# Reading a minibinder's interface with a GNAT acetyltransferase

We start with a 77-residue minibinder that lays two helices against its target, a GNAT family acetyltransferase from Bacilli.

The target sequence, possibly one domain of the protein: MSNYTIIDLNQQPHLIPSAAQWFSQKWQIPAEAYQASMQEMLTSENHVPHWWVCLNKQQDIVAGVGVIDNDFHNRADLTPNLCALYVEPTFRHQGLAGILLTTVGDFLANSGFKKLYLLTDHTTFYERYDWEFLTMVTTEEQSCARIYQKQLRQ

The starting design: MHVRYRVSRRFLAWIKQYARRKARRDGGYVIRARWRDRNGEVRIEAFRVDREAAEFVAELAGKTATSAESEVEVSRA

In silico complex, binder last:
Amino acid sequence: MSNYTIIDLNQQPHLIPSAAQWFSQKWQIPAEAYQASMQEMLTSENHVPHWWVCLNKQQDIVAGVGVIDNDFHNRADLTPNLCALYVEPTFRHQGLAGILLTTVGDFLANSGFKKLYLLTDHTTFYERYDWEFLTMVTTEEQSCARIYQKQLRQ
Amino acid sequence: MHVRYRVSRRFLAWIKQYARRKARRDGGYVIRARWRDRNGEVRIEAFRVDREAAEFVAELAGKTATSAESEVEVSRA
Repeated sequence: MSNYTIIDLNQQPHLIPSAAQWFSQKWQIPAEAYQASMQEMLTSENHVPHWWVCLNKQQDIVAGVGVIDNDFHNRADLTPNLCALYVEPTFRHQGLAGILLTTVGDFLANSGFKKLYLLTDHTTFYERYDWEFLTMVTTEEQSCARIYQKQLRQ
Repeated sequence: MHVRYRVSRRFLAWIKQYARRKARRDGGYVIRARWRDRNGEVRIEAFRVDREAAEFVAELAGKTATSAESEVEVSRA
């Protein structure tokens, strides 16, 4: 962690343009869509949506994660959703994903949420972080994917 | 306004979710999403929205238009 800084973009909004561009490149959605969600974060009263990036010492974005109401699936009742978790390949295997997962969970718990959901194609990855498989869902892209859930500390 | 753009399936998914969130009964504009499902059938979903939401989707879809099969249409109601 001493080599990395987790940035809550609500606390450092000047980073929103570069973060939106970074997420866009990773997930193939226009940067303006990410920027709109991050702007909504600035005025949100229920703390969703919310966005974080991880900076290295050179101030490059090397990882990021978000929380939104629904990560493009047919179960709108399974909300909020952790989404867009990504760690740059050269910075993987250093615990950044786990740190970001913990950061999001703690934030939402402190904000009064009891559960957090996650949509993924992975079968076992999130179980290593104490997420529990809940159900299969249909995505807006018309594929099947997995929803995992995490009970948040009260 | 009446515009129609071809957009990627992934971006159309974002448009549908955005439009669903912005939908309102008294909106003066319609966003229509058109795509083929996994069975090859054409699907259409429409959302009545206000001018601000309609203009945002139209502008963004126009900037990101592709040769994809999926389509968004934005028009006055």

Every structure and every change in binding here is predicted by computation, and none is confirmed by measurement.

On the binder's first helix, R10 meets target W27, I29 and E141, while F11 rests on target P30. Binder W14 lies against target I29, A33 and F72, binder Q17 also touches that F72, and binder K16 and R20 form salt bridges with target E140. From the second helix, L60 meets target E32 and T64 meets target P30.

Each trial makes one mutation in the parent, the best design so far.

## 1. Q17F

Binder Q17, on the first helix, leans on target F72. Is a phenylalanine here likely to gain or lose affinity?

Probably neither: predicted affinity holds, and the parent stays. The ring touches target N70 and E140 as well as F72, but the wider contact brings no evident benefit.

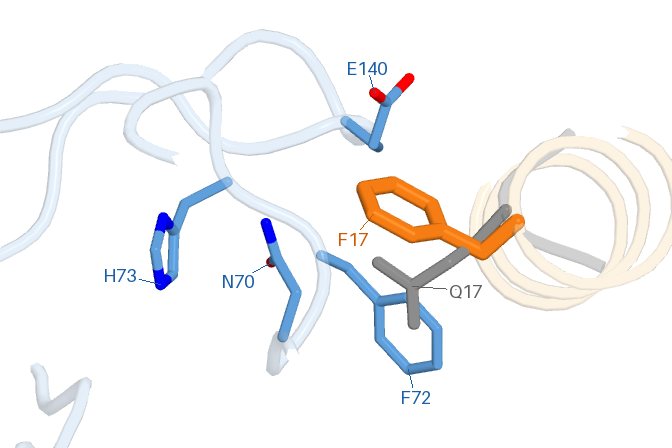
Q17F, with the old side chain in gray, the new one in orange, and target N70, F72, H73 and E140 in blue. These views use one predicted model apiece and draw its polar contacts as dashes; the text goes by what most predictions agree on, which may be fewer bonds.

## 2. Q17H

What does histidine, a smaller and more polar ring, do in place of that glutamine beside target F72?

Nothing notable happens to the modelled interaction, so Q17 remains. H17 lies against target N70 and F72, apparently an even exchange for the amide.

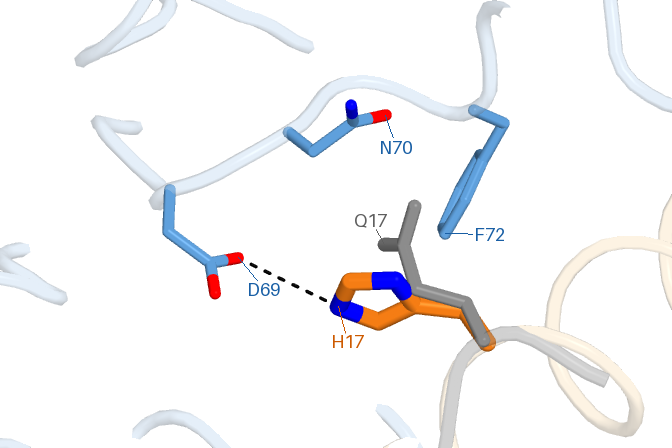
Q17H beside target D69, N70 and F72.

## 3. Q17M

Now flexible, nonpolar methionine takes Q17's place against target F72. Does the complex tighten or loosen?

The modelled complex is about as tight as before, and the parent stands. M17 reaches target N70, F72 and E140. This site seems to accept quite different side chains.

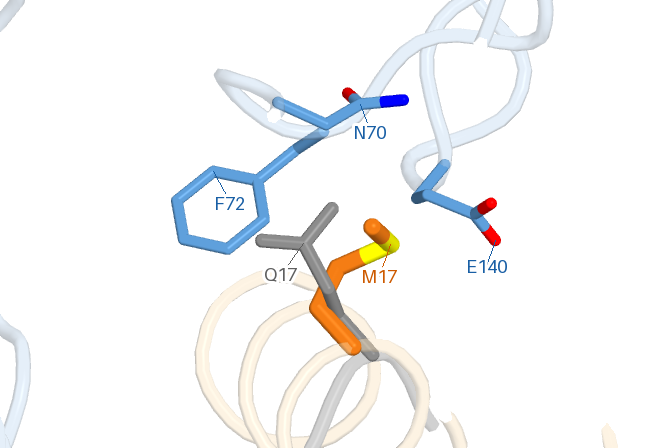
Q17M beside target N70, F72 and E140.

## 4. F56Y

On the binder's second helix, F56 only grazes target E32 and A36. Does adding a hydroxyl help or harm binding?

Neither, really, in the prediction, and F56 is retained. The tyrosine stays just as peripheral, which may be why it matters little. New contacts elsewhere, including a hydrogen bond from binder S8 to the backbone of target Q28, bring no net gain.

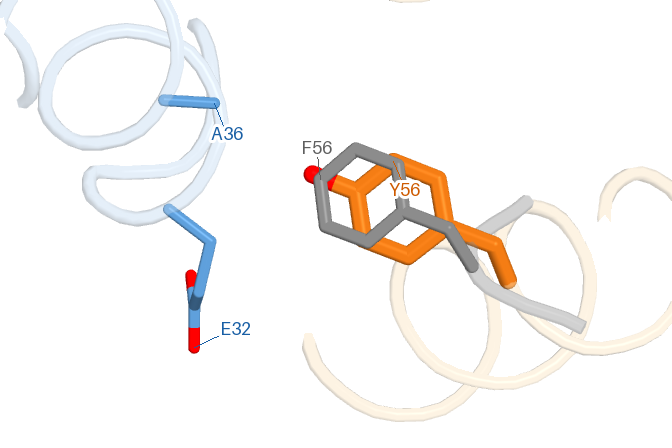
F56Y near target E32 and A36.

## 5. R9M

Binder R9, on the first helix, brushes target E141 and Q142. With uncharged methionine there, does the binder become less sticky?

No, it is predicted to become stickier, and R9M enters the parent. M9 settles against target E141. Binder A13 and F56 gain contact with target F72 and E32 respectively, while binder R20 loses its salt bridge to target E140. Close packing may be worth more here than a charge with no firm partner.

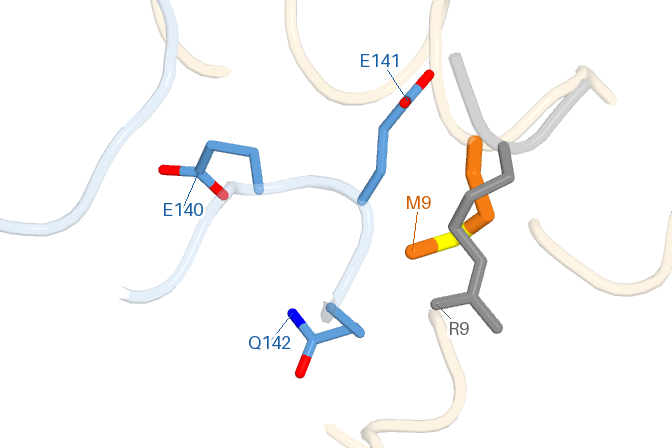
R9M beside target E140, E141 and Q142.

## 6. T64Y

T64, on the binder's second helix, sits against target P30. Does a much larger tyrosine undermine what the parent does well?

No, it improves predicted binding and is carried forward. Y64 keeps target P30 and reaches target E32, both packing against it and forming a hydrogen bond. That reach plausibly outweighs the contacts lost elsewhere, including those binder A13 and F56 have just gained.

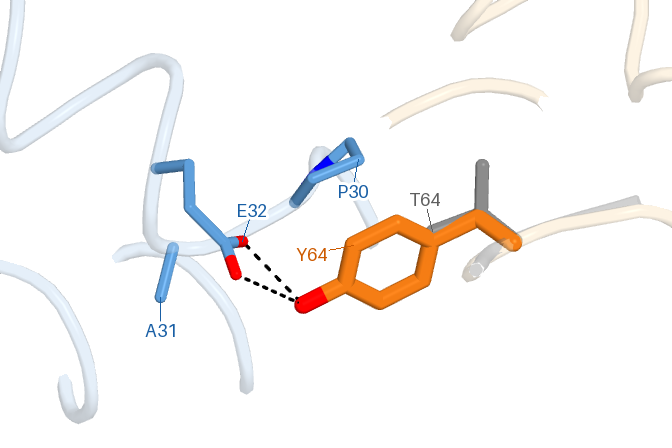
T64Y beside target P30, A31 and E32.

## 7. Y64M

Binder Y64 now spans target P30 and E32. Is methionine in its place likely to gain or lose affinity?

It is expected to lose a great deal, so tyrosine stays. M64 still touches target P30 but gives up both the packing and the hydrogen bond with target E32. Nonpolar contact with the proline alone appears to be a poor substitute.

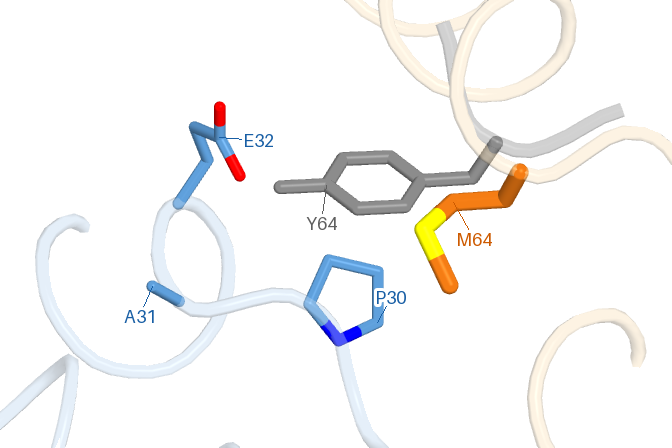
Y64M beside target P30, A31 and E32.

## 8. Q17E

In this parent, binder Q17 touches target F72 and hydrogen-bonds to the backbone of target N70. What does glutamate do to the interaction?

The computed interaction holds, and the parent is unchanged. E17 keeps the contact with target F72 and loses the hydrogen bond, which suggests that bond contributes little.

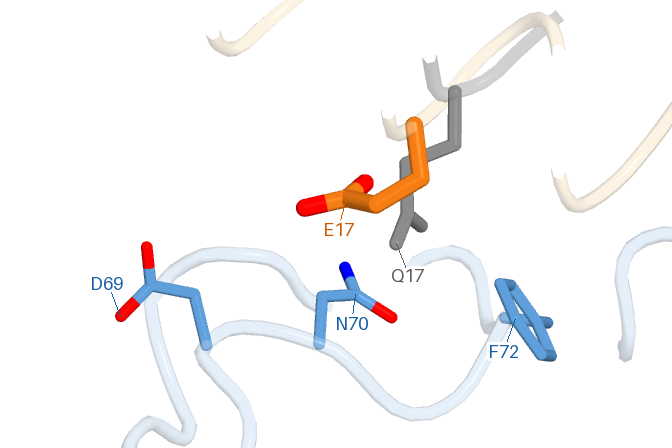
Q17E beside target D69, N70 and F72.

## 9. R10I

Binder R10 hydrogen-bonds to the backbone of target W27, lies along target I29 and E141, and pairs with that glutamate's charge. Does isoleucine tighten or loosen the complex?

It loosens the modelled complex and is dropped. I10 touches target Q28 and I29 and has a backbone hydrogen bond with target E141, but the salt bridge and the bond to target W27 are gone. A short hydrocarbon probably cannot replace arginine's long reach and polar tip.

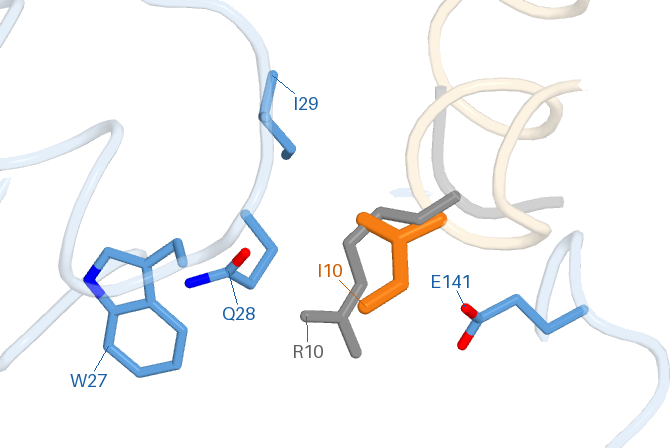
R10I among target W27, Q28, I29 and E141.

## 10. L60N

L60, on the binder's second helix, presses against target E32. Does asparagine, similar in size but polar, help or harm?

It harms predicted binding badly, and leucine stays. N60 still touches target E32, so the contacts do not explain the loss. The cost of burying an amide, or asparagine's weaker preference for helices, may contribute.

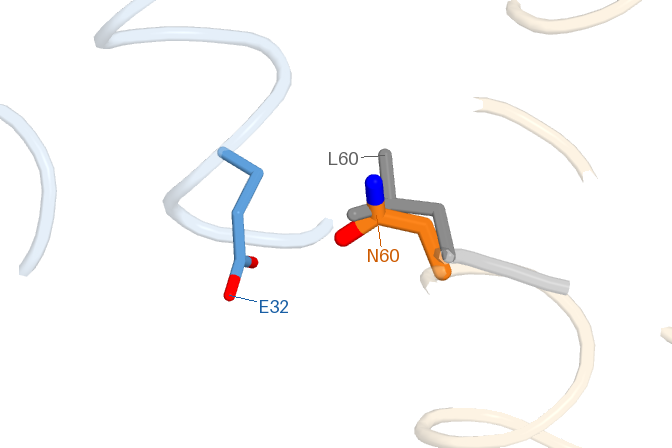
L60N beside target E32.

## 11. F11L

Binder F11 sets its ring on target P30. Does the smaller leucine make the binder less sticky?

No, the prediction is a stickier binder, and F11L joins the parent. L11 still meets target P30. Binder W14 and F56 now touch target A36, and binder R38 gains a backbone hydrogen bond with target Q142. Less bulk may let the neighbouring surfaces settle closer.

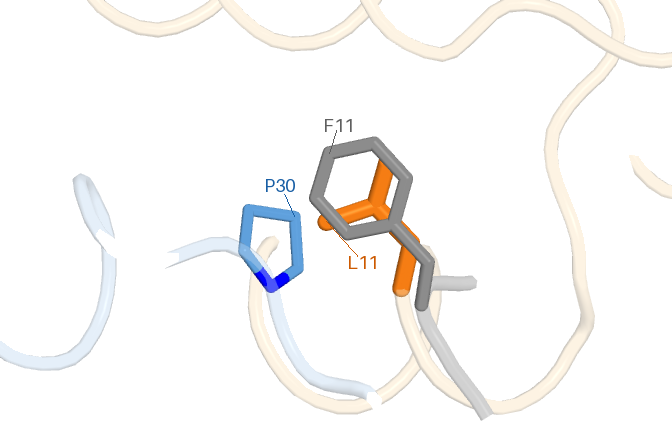
F11L beside target P30.

## 12. A13R

Small A13, on the binder's first helix, tucks against target E140 in an acidic loop. Does a positive arginine undermine the parent's binding?

Yes, severely in the model, and it is discarded. R13 touches target F72, E140 and E141 and forms a salt bridge with E141. Meanwhile binder R10 loses its hold on that glutamate, and binder W14 loses target F72. The newcomer seems to compete with its own neighbours.

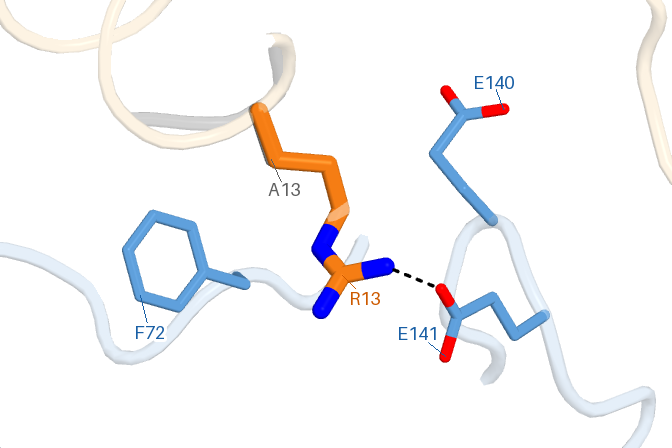
A13R among target F72, E140 and E141.

## 13. R10E

Return to binder R10, which links target W27, I29 and E141. Is reversing its charge likely to gain or lose affinity?

Predicted affinity falls, so arginine remains. E10 makes none of those contacts and puts a negative charge near target E141. Repulsion probably adds to the cost of the missing interactions.

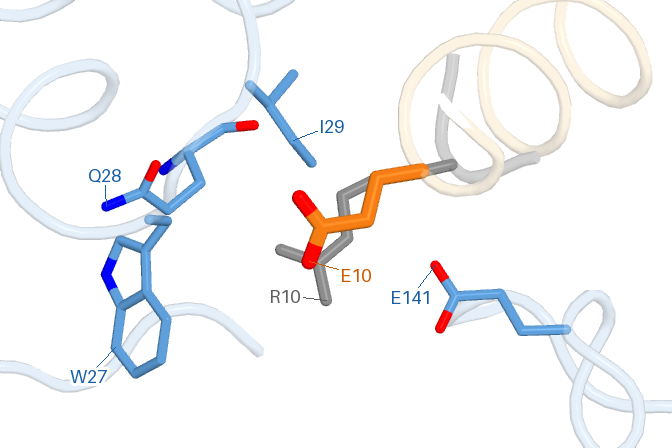
R10E among target W27, Q28, I29 and E141.

## 14. W14F

Binder W14 now stretches from A33 and A36 on a target helix to F72 on a target loop. What does phenylalanine do to the interaction?

It loosens the computed interaction and is not kept. Of those partners F14 retains only target A33, and binder L60 slips off target P30. A new salt bridge from binder R21 to target D69 does not compensate. The smaller ring seems unable to span this patch.

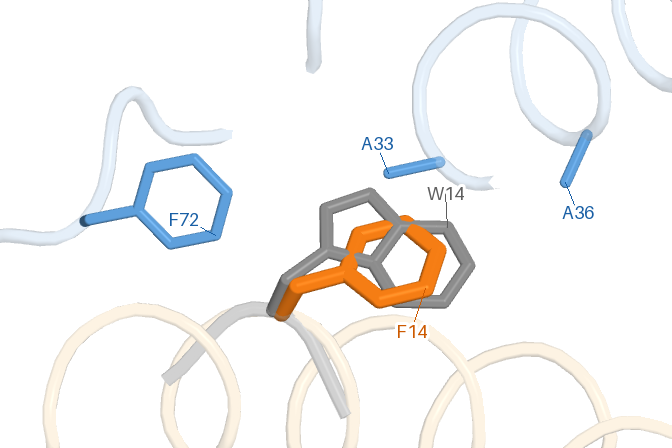
W14F among target A33, A36 and F72.

## 15. Y18H

Y18, on the binder's first helix, has no lasting contact with the target. Does histidine tighten or loosen the complex?

Neither, in the model, and the parent stands. H18 also finds no steady partner, so this position probably lies outside the working interface.

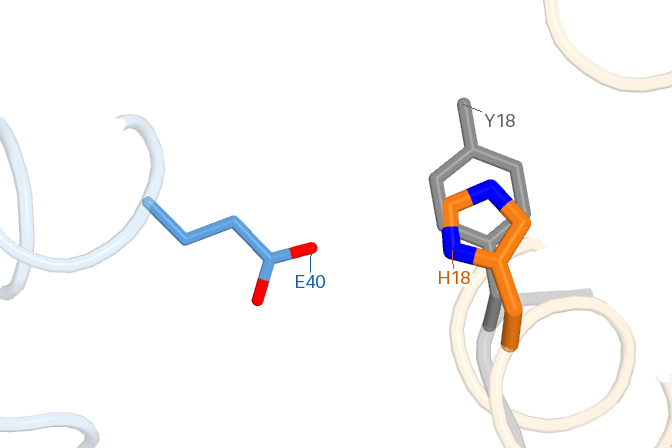
Y18H shown with target E40.

## 16. Y64H

Binder Y64 covers target P30 and E32 and hydrogen-bonds to the latter. Does histidine help or harm?

Predicted binding is about the same, so tyrosine stays. H64 preserves all of those contacts. Compare threonine and methionine, which miss target E32: what seems to count is a ring that can offer this glutamate a hydrogen bond.

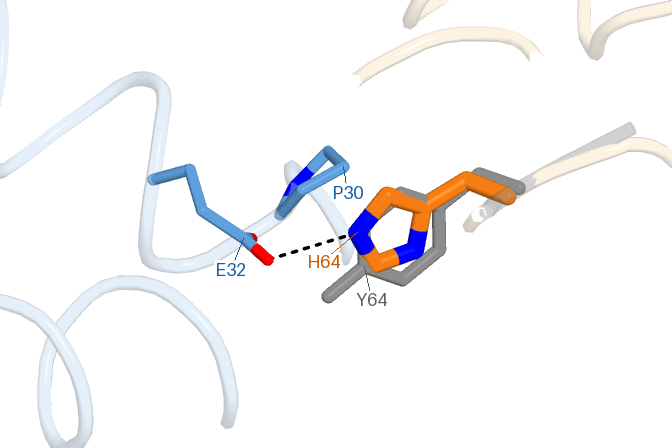
Y64H beside target P30 and E32.

## 17. A13L

Binder A13 still rests on target E140. Does bulkier leucine make the binder less sticky?

No, it is predicted to be about equally sticky, and alanine remains. L13 keeps that contact, and binder W35 gains packing and a hydrogen bond with target E140. Binder R10 and K16 lose their salt bridges to target E141 and E140. The changes may offset each other, and they suggest that losing R10's bridge is not the whole explanation for A13R.

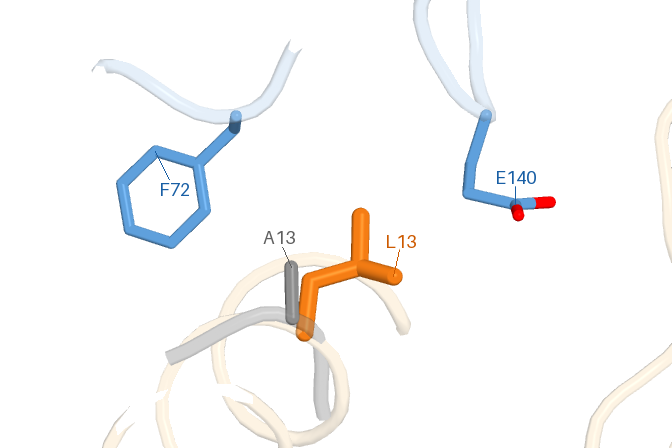
A13L beside target F72 and E140.

## 18. R21L

R21, on the binder's first helix, forms a salt bridge with target E40. Does leucine undermine what the parent does well?

Yes, predicted binding weakens, and arginine stays. L21 hardly reaches target E40 and has no charge to offer it, so the lost pairing is the likely cause.

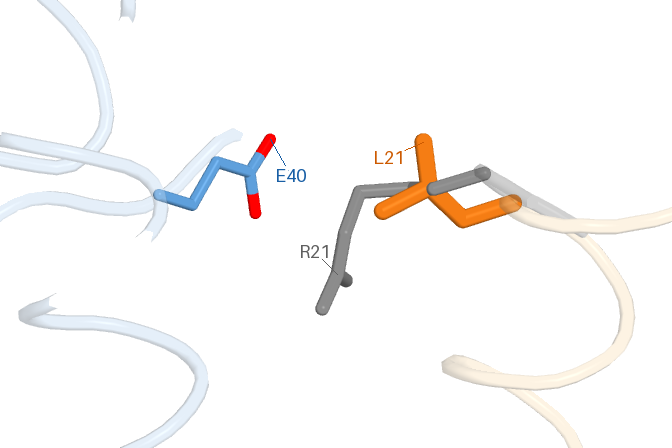
R21L near target E40.

## 19. D37T

D37, on the binder's second strand, only skims target Q142. Is threonine likely to gain or lose affinity?

Affinity is expected to hold, and the parent is retained. T37 is just as loosely placed against target Q142, probably too marginal for its chemistry to matter much.

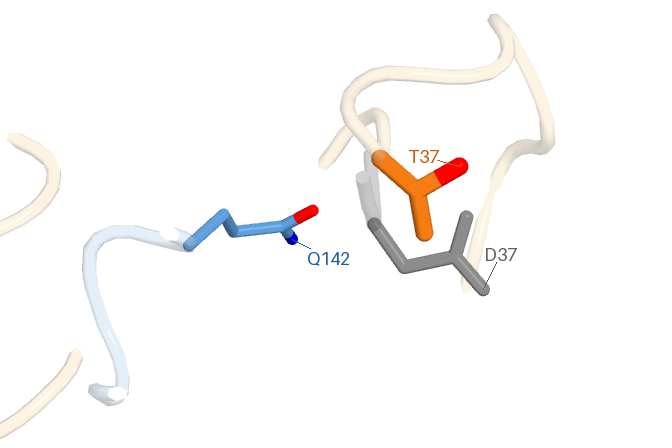
D37T near target Q142.

## What this target wants from a binder

The best design carries R9M, F11L and T64Y. It is predicted to bind far better than the start, and its interface is modelled with confidence.

Its sequence: MHVRYRVSMRLLAWIKQYARRKARRDGGYVIRARWRDRNGEVRIEAFRVDREAAEFVAELAGKYATSAESEVEVSRA

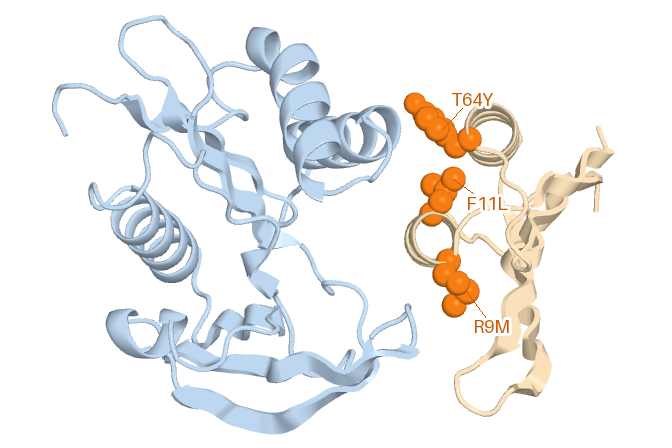
The final complex, with the target in pale blue, the binder in pale orange, and the side chains changed by R9M, F11L and T64Y as orange spheres.

On the binder's first helix, the predictions favor arginine at 10, reaching the backbone of target W27 and the charge of E141, and arginine at 21, opposite target E40. They favor a broad tryptophan at 14 across target A33, A36 and F72, methionine over arginine at 9, and leucine over phenylalanine at 11. On the second helix, facing target P30 and E32, they favor leucine at 60 and a hydrogen-bonding ring, tyrosine or histidine, at 64. Binder positions 17, 18, 37 and 56 tolerate the substitutions tried.

The largest predicted losses come from asparagine at 60, methionine at 64 and arginine at 13, where alanine or leucine fits. Removing the arginine at 10 or 21, or shrinking the ring at 14, is also best avoided. Acidic as this target surface is, the predictions favor positive charge only where it finds a partner without displacing its neighbours.